Engineer: The target is an SRPBCC domain-containing protein from a Chloroflexota bacterium: MICNHSVTQGCFLSAEPLSISLNIEIHAHPEDVWAIVGSAEGMTRWLGMTGFQPNSGAEWEMYVTTDYGEFHFYGEVVKVEPPSEIAFTWIEHEKGKEPWPTSTLVSLQLTATKDGTRVTLLHSGFEALPEKLASTEWQGHKQGWESRKVLQVLKRLIEEGE

The starting minibinder is: DVRRIVVSVTSDDDHRQIRVTLYFDDDDDDDERRRVVTFRISNSDFNDATPEAFANAALFLYYSRFGRRQ

This is the structural model for those sequences.
């Protein structure tokens, strides 16, 4: 048990896990969903990733330029269980600052349902970031995943033919 | 919030640049507030442009990181 602060000698308050969990029903078989989330082309079309391959150890990245900075998002694929699960690490680096000193983990689980596939996204491990970053990065990424309907884009890519 | 999104794609021999311009509706009288998010991707990693997907990826990155200026 690891605590950063608060409290009692010898017993540390465990940090609450900081994670984001979302799901969506896609009206397609798990294998059709896997054709996107388990492929380089699909992950580029869905999330703009490059280098993504459905193999453990494959390194993915995104280079993104904005009006005020340059950003490098990157990580590595760490679990591949076709057609049901893929997971990859997620690290961020803003040019001119330090990259995240630890990674977070994004997992996609595909579960067959009677109407198709439930896709569950879990983005976890924000509690392992430095205290000054952990809550802020967790809240920002929660807003990013939840409020901009990223899973609905995936659904449309699959259901509307791509 | 976001009022309008414009996606443009340019290519050279090796790469595509997918430029997503986000126009924000804010409390000011003007609609001057905009942000540009540009993805750089190799041609070998990209077969088709899906403007909507990149628009949504840009929004995701904006709300998850780029828009946090406070």
């Amino acid at each position: 048990m690891i605590c950063n602060h608060s409290v009692t000698q010898g017993c540390f308050l465990s940090a609450e896990p900081l994670s984001i969990s979302l799901n969506i029903e896609i009206h397609a078989h798990p294998e059709d969903v896997w054709a996107i989330v388990g492929s380089a082309e699909g992950m580029t079309r869905w999330l703009g990733m490059t280098g993504f391959q459905p193999n453990s150890g494959a390194e993915w990245e995104m280079y993104v330029t904005t009006d005020y900075g340059e950003f490098h998002f990157y990580g590595e694929v760490v679990k591949v269980e076709p057609p049901s699960e893929i997971a990859f690490t997620w690290i961020e680096h803003e040019k001119g600052k330090e990259p995240w000193p630890t990674s977070t983990l994004v997992s996609l689980q595909l579960t067959a349902t009677k109407d198709g596939t439930r896709v569950t996204l879990l983005h976890s491990g924000f509690e392992a970031l430095p205290e000054k970053l952990a809550s802020t990065e967790w809240q920002g990424h929660k807003q990013g995943w939840e409020s901009r309907k990223v899973l609905q884009v995936l659904k449309r890519l699959i259901e509307e033919g791509e | 919030d976001v009022r309008r999104i414009v996606v443009s794609v340019t290519s050279d021999d090796d790469h595509r640049q997918i430029r997503v311009t986000l126009y924000f509706d804010d409390d000011d009288d003007d609609d001057e507030r905009r942000r540009v998010v540009t993805f750089r991707i190799s041609n070998s990693d990209f077969n088709d442009a899906t403007p909507e997907a990149f628009a949504n990826a840009a929004l995701f990155l904006y709300y998850s990181r780029f828009g946090r200026r406070q």

Every structure and outcome here is computed, and none is measured.

Is it true that the binder mutations N47->K and L59->M would leave binding unaffected?

Analyst: Yes, predicted binding is essentially unaffected, so the starting design stays the current lead. Lysine loses N47's hydrogen bond to target E41, while M59 only grazes target K149. That hydrogen bond appears dispensable.

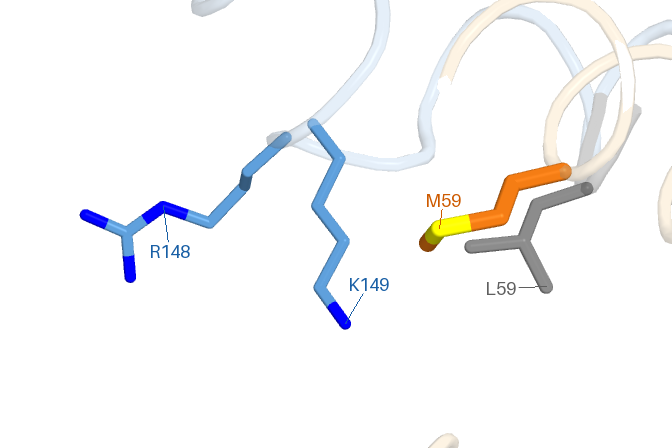
L59->M beside target R148 and K149, with the old side chain gray, the new one orange and target residues blue. These views use one predicted model apiece and draw its polar contacts as dashes; the description keeps to bonds found in a majority of the models.

Engineer: Do R40->K and N56->S leave binding unchanged?

Analyst: No, modelled binding goes down. K40, on the binder's third strand, keeps the backbone hydrogen bond with target Y63, and S56, on its second helix, still rests against target V153. The contacts don't explain the drop.

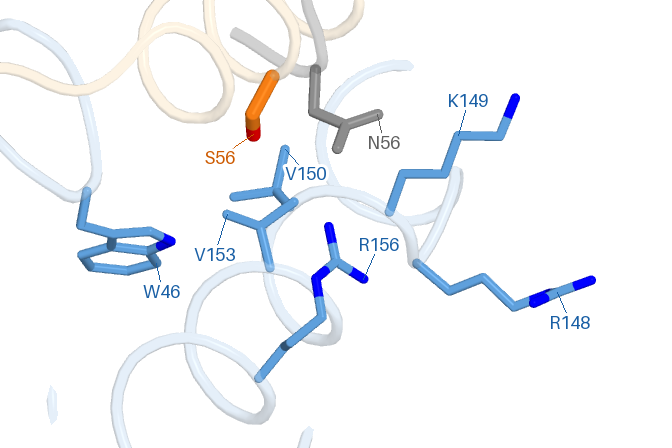
N56->S with target W46, K149, V150, V153 and R156.

Engineer: Do F39->Y and R65->I improve binding?

Analyst: No, they are predicted to make it worse. Y39 still meets target V64. Isoleucine at 65 keeps contact with target F71 but cannot form arginine's salt bridges to target E92, E94 and E137, a plausible cause of the loss.

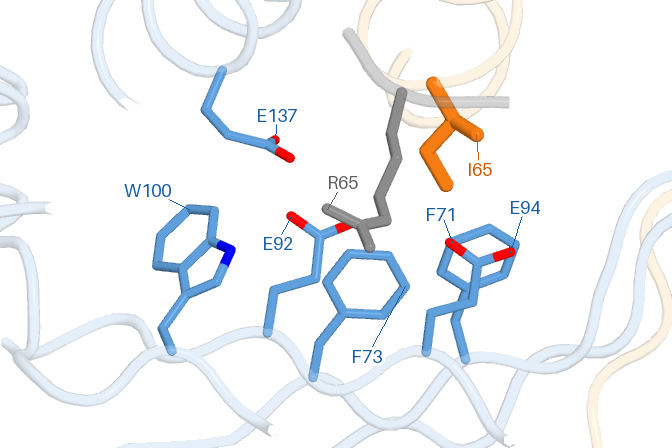
R65->I among target F71, F73, E92, E94 and E137.

Engineer: Is it true that D31->E, V36->T and A57->M would leave binding unaffected?

Analyst: No, predicted binding rises, and this variant becomes the current lead. A57 only brushes target W46 and L47, whereas the longer methionine nestles against target L47 and M62. T36 hydrogen-bonds to target D67, where valine makes little contact. Loop position 31 has no stable contact either way. Better hydrophobic packing and the new bonds could both contribute.

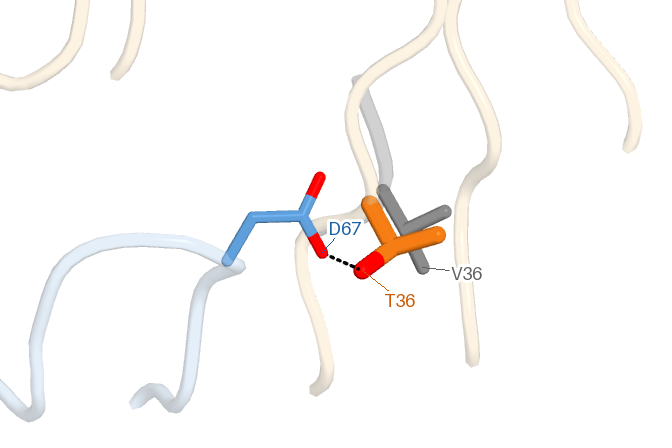
V36->T beside target D67.

Engineer: Do T36->V and R68->N leave binding unchanged?

Analyst: Yes, computed binding is about the same, and neither is kept. Valine bonds to target D67 through its backbone, so threonine's hydroxyl may be unnecessary. Binder position 68 trades a salt bridge with target E137 for a hydrogen bond to the backbone of target Q139.

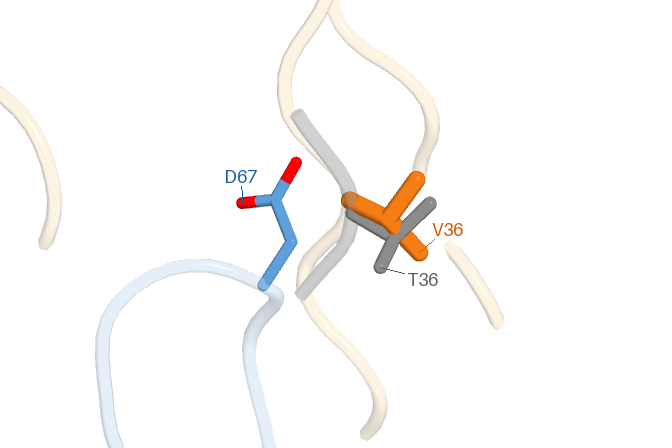
T36->V beside target D67.

Engineer: Do T36->K and F66->M improve binding?

Analyst: No, predicted binding is far worse. F66 lies against target V64, T66, Y68, F71 and F73, but methionine reaches only Y68. K36 loses target D67, and binder T38 and R40 lose their backbone bonds to target T65 and Y63, suggesting that the paired strands come apart.

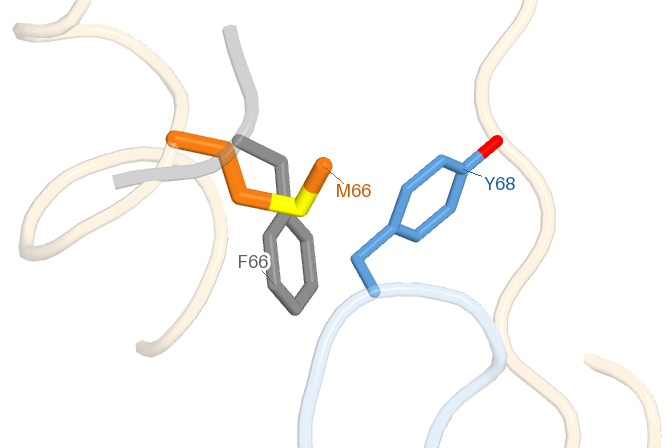
F66->M near target Y68, with the old binder laid onto the new pose.

Engineer: Is it true that T38->R and F66->L would leave binding unaffected?

Analyst: No, binding is expected to drop. R38 keeps the backbone bond to target T65, but L66 leaves the aromatic patch for target Q143, and binder R40 loses target Y63. The smaller leucine may anchor the helix less well.

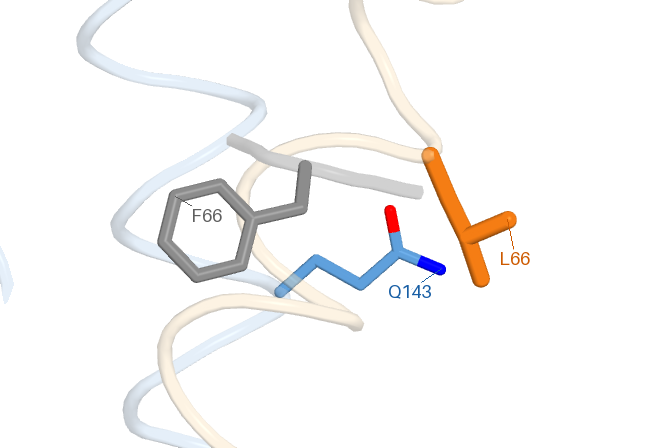
F66->L near target Q143, with the old binder overlaid on the new pose.

Engineer: Do L59->F and Y63->W leave binding unchanged?

Analyst: No, modelled binding falls sharply. On the binder's second helix, position 59 shifts from target R148 to S147, while W63 still meets target Q143. Binder A53 and F54 lose target W46 and T44, respectively, so the larger rings may displace the helix.

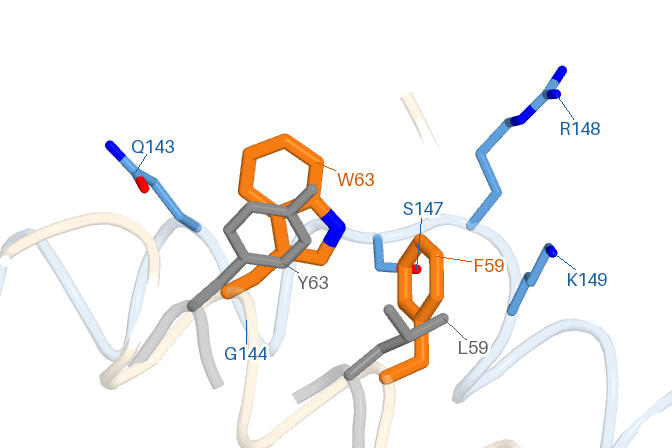
Y63->W and L59->F with target Q143, G144, S147, R148 and K149.

Engineer: Do R40->L and M57->Y improve binding?

Analyst: No, they make predicted binding much worse. L40 keeps the backbone bond to target Y63 but stops packing against it. Y57 retains target L47 and M62 and adds W90, yet binder I41 and D45 lose target T50. A rigid ring may fit here less well than flexible methionine, though either mutation could be responsible.

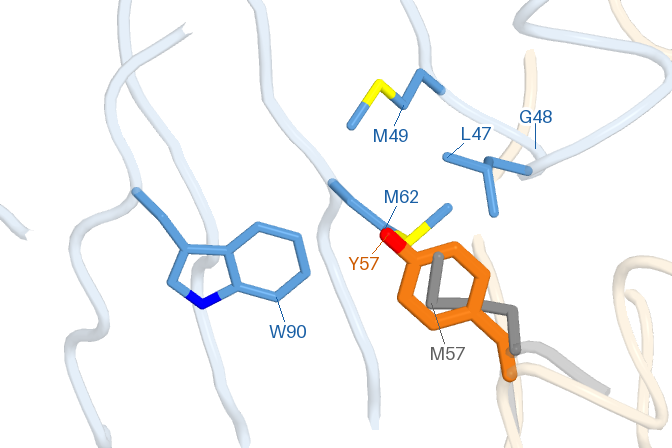
M57->Y among target L47, G48, M49, M62 and W90.

Engineer: Is it true that R40->F and F66->W would leave binding unaffected?

Analyst: No, computed binding drops. F40 also keeps the backbone bond while losing the packing against target Y63. W66 touches target T66, Y68 and F71 but misses V64 and F73, so a bigger ring seems no better a fit.

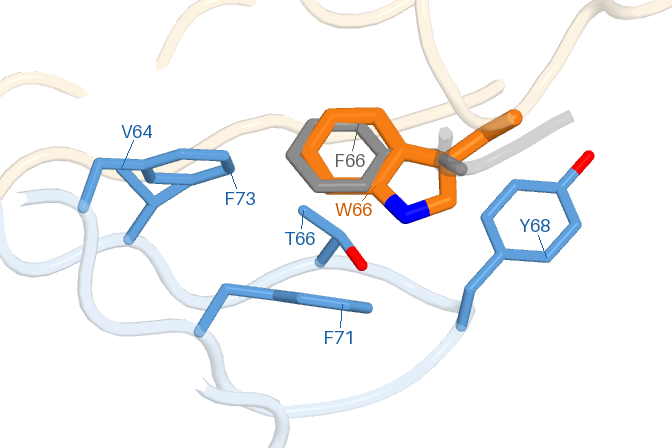
F66->W with target V64, T66, Y68, F71 and F73.

Engineer: Do F54->M and S64->T leave binding unchanged?

Analyst: No, predicted binding goes up, making this the current lead. On the second helix, M54 keeps target G48 and T50 while releasing T44. Threonine at 64, with its extra methyl group, touches target G140 as well as H141. Binder R35 also gains a salt bridge to target D67. Neither mutation can be credited alone.

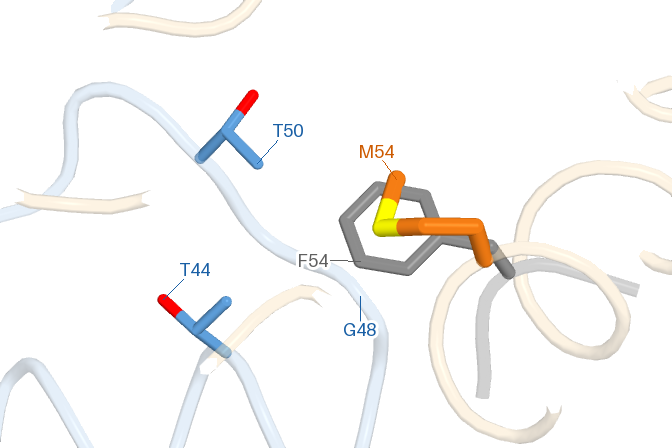
F54->M beside target T44, G48 and T50.

Engineer: Do D29->T and T38->I improve binding?

Analyst: No, the prediction is roughly neutral, and the current lead stands. Loop position 29 has no lasting target contact. I38 adds packing against target T65 and keeps their backbone bond, which needs no particular side chain.

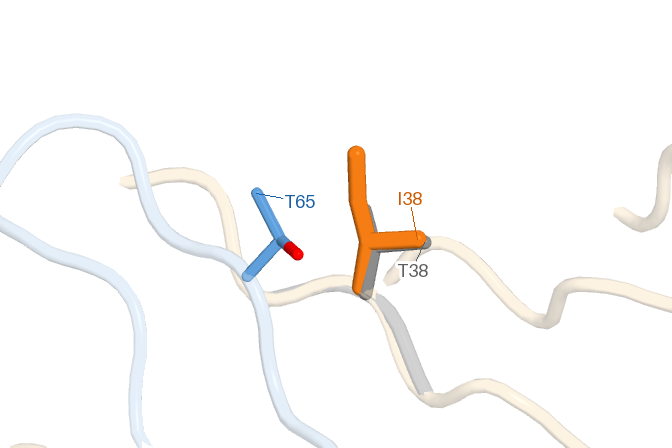
T38->I beside target T65.

Engineer: Is it true that A53->K and R65->S would leave binding unaffected?

Analyst: No, predicted binding drops steeply. The binder cannot be placed reliably, so its new contacts are unknown. In the current lead, A53 sits against target R45, where lysine could bring crowding and charge repulsion. Serine would also forfeit R65's salt bridge to target E94.

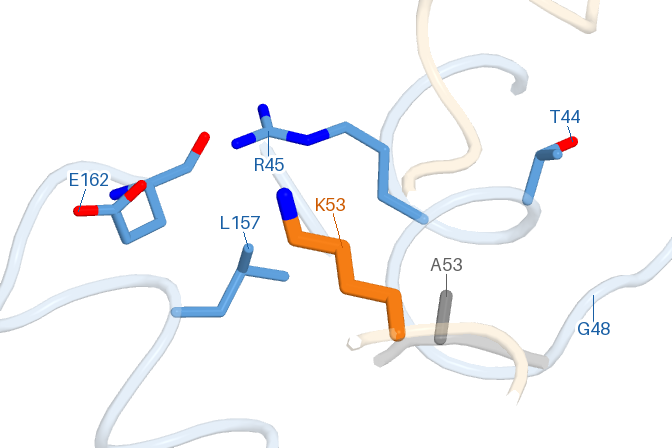
A53->K with target T44, R45, G48, L157 and E162.

Engineer: Do D27->E and D45->A leave binding unchanged?

Analyst: Yes, modelled binding is essentially unchanged, and neither carries forward. Loop position 27 makes no stable contact. On the first helix, A45 still touches target T50, and aspartate's hydrogen bond to the backbone of target G51 seems expendable.

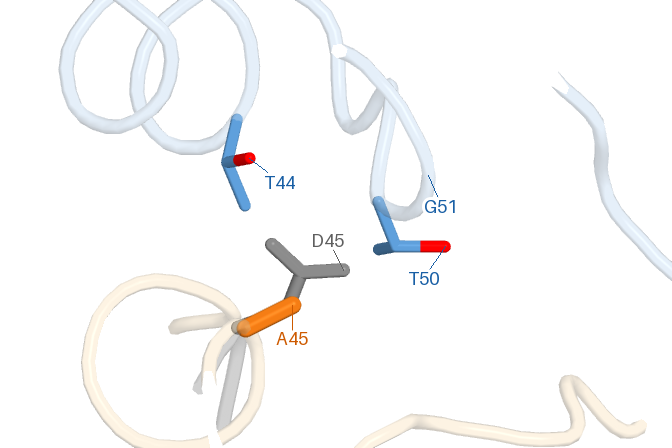
D45->A near target T44, T50 and G51.

Engineer: Do D48->N, M54->W and F60->Y improve binding?

Analyst: No, expected binding is far worse. Neutral N48 loses the salt bridge to target R45, and bulky W54 loses target G48 and T50. Y60 keeps target W90, G144 and W145 and adds a hydrogen bond to H141, though placing a hydroxyl among those rings may carry a cost. The three effects cannot be separated.

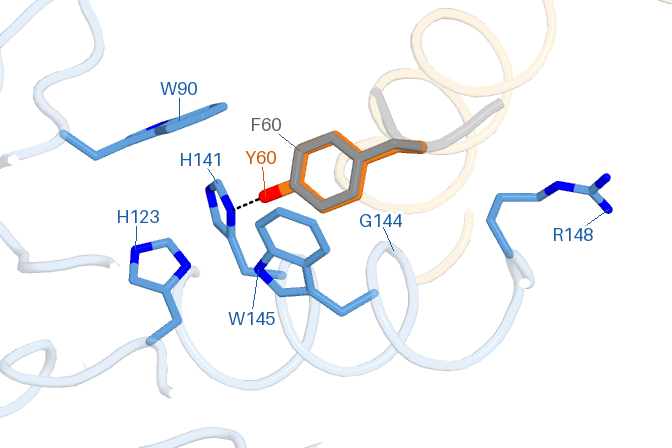
F60->Y among target W90, H141, G144 and W145.

Engineer: Is it true that A49->N, R65->H and F66->M would leave binding unaffected?

Analyst: No, predicted binding drops. Loop position 49 goes from grazing target T44 to touching L157. H65 hydrogen-bonds to target E92 but gives up target F71 and the E94 salt bridge. Position 66 touches only target Y68, both in the current lead and here. Binder R35 and R40 also lose bonds to target D67 and Y63, which may contribute.

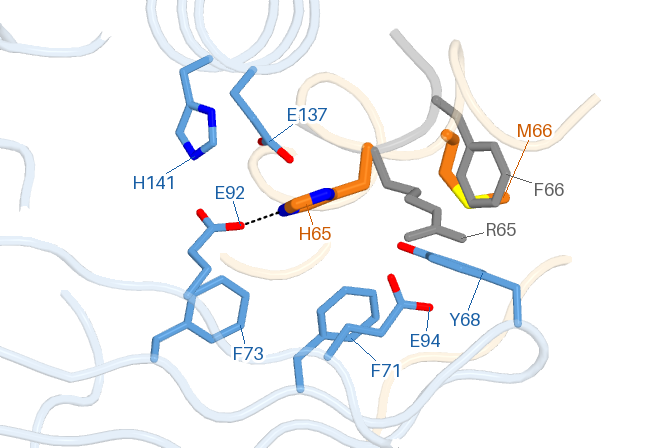
R65->H and F66->M with target Y68, F71, F73, E92 and E94.

Engineer: Which design is best overall?

Analyst: The one carrying D31->E, V36->T, F54->M, A57->M and S64->T. Its interface is confidently modelled, and it is predicted to bind far better than the start: DVRRIVVSVTSDDDHRQIRVTLYFDDDDDDEERRRTVTFRISNSDFNDATPEAMANMALFLYYTRFGRRQ

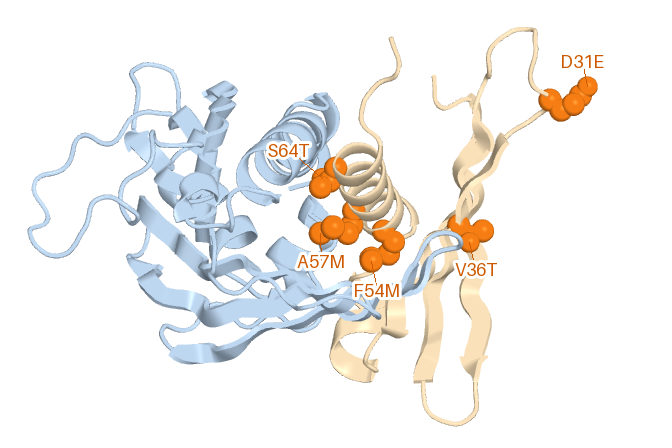
The final complex, with the target pale blue, the binder pale orange and side chains that differ from the start as orange spheres.

Engineer: What does this target want from a binder?

Analyst: The predictions favor a strand whose positions 36, 38 and 40 pair, backbone to backbone, with target D67, T65 and Y63. Threonine or valine suits 36, and threonine or isoleucine suits 38, while every variant replacing R40 fares worse.

Alongside it, they favor a helix with fitted, mostly hydrophobic side chains: flexible M54 and M57 around target L47 to T50, F60 against target W90 and W145, L61 against target V64 and F73, T64 by target G140 and H141, and F66 by target Y68. Complementary charges join binder R65 to target E94, binder R35 to target D67, and binder D48 to target R45.

Because the mutations come in groups, individual preferences are inferences. Still, the predictions argue against replacing binder R65 or F66, putting lysine at 53, introducing larger rings at 54, 57, 59 or 63, or disturbing the strand pairing.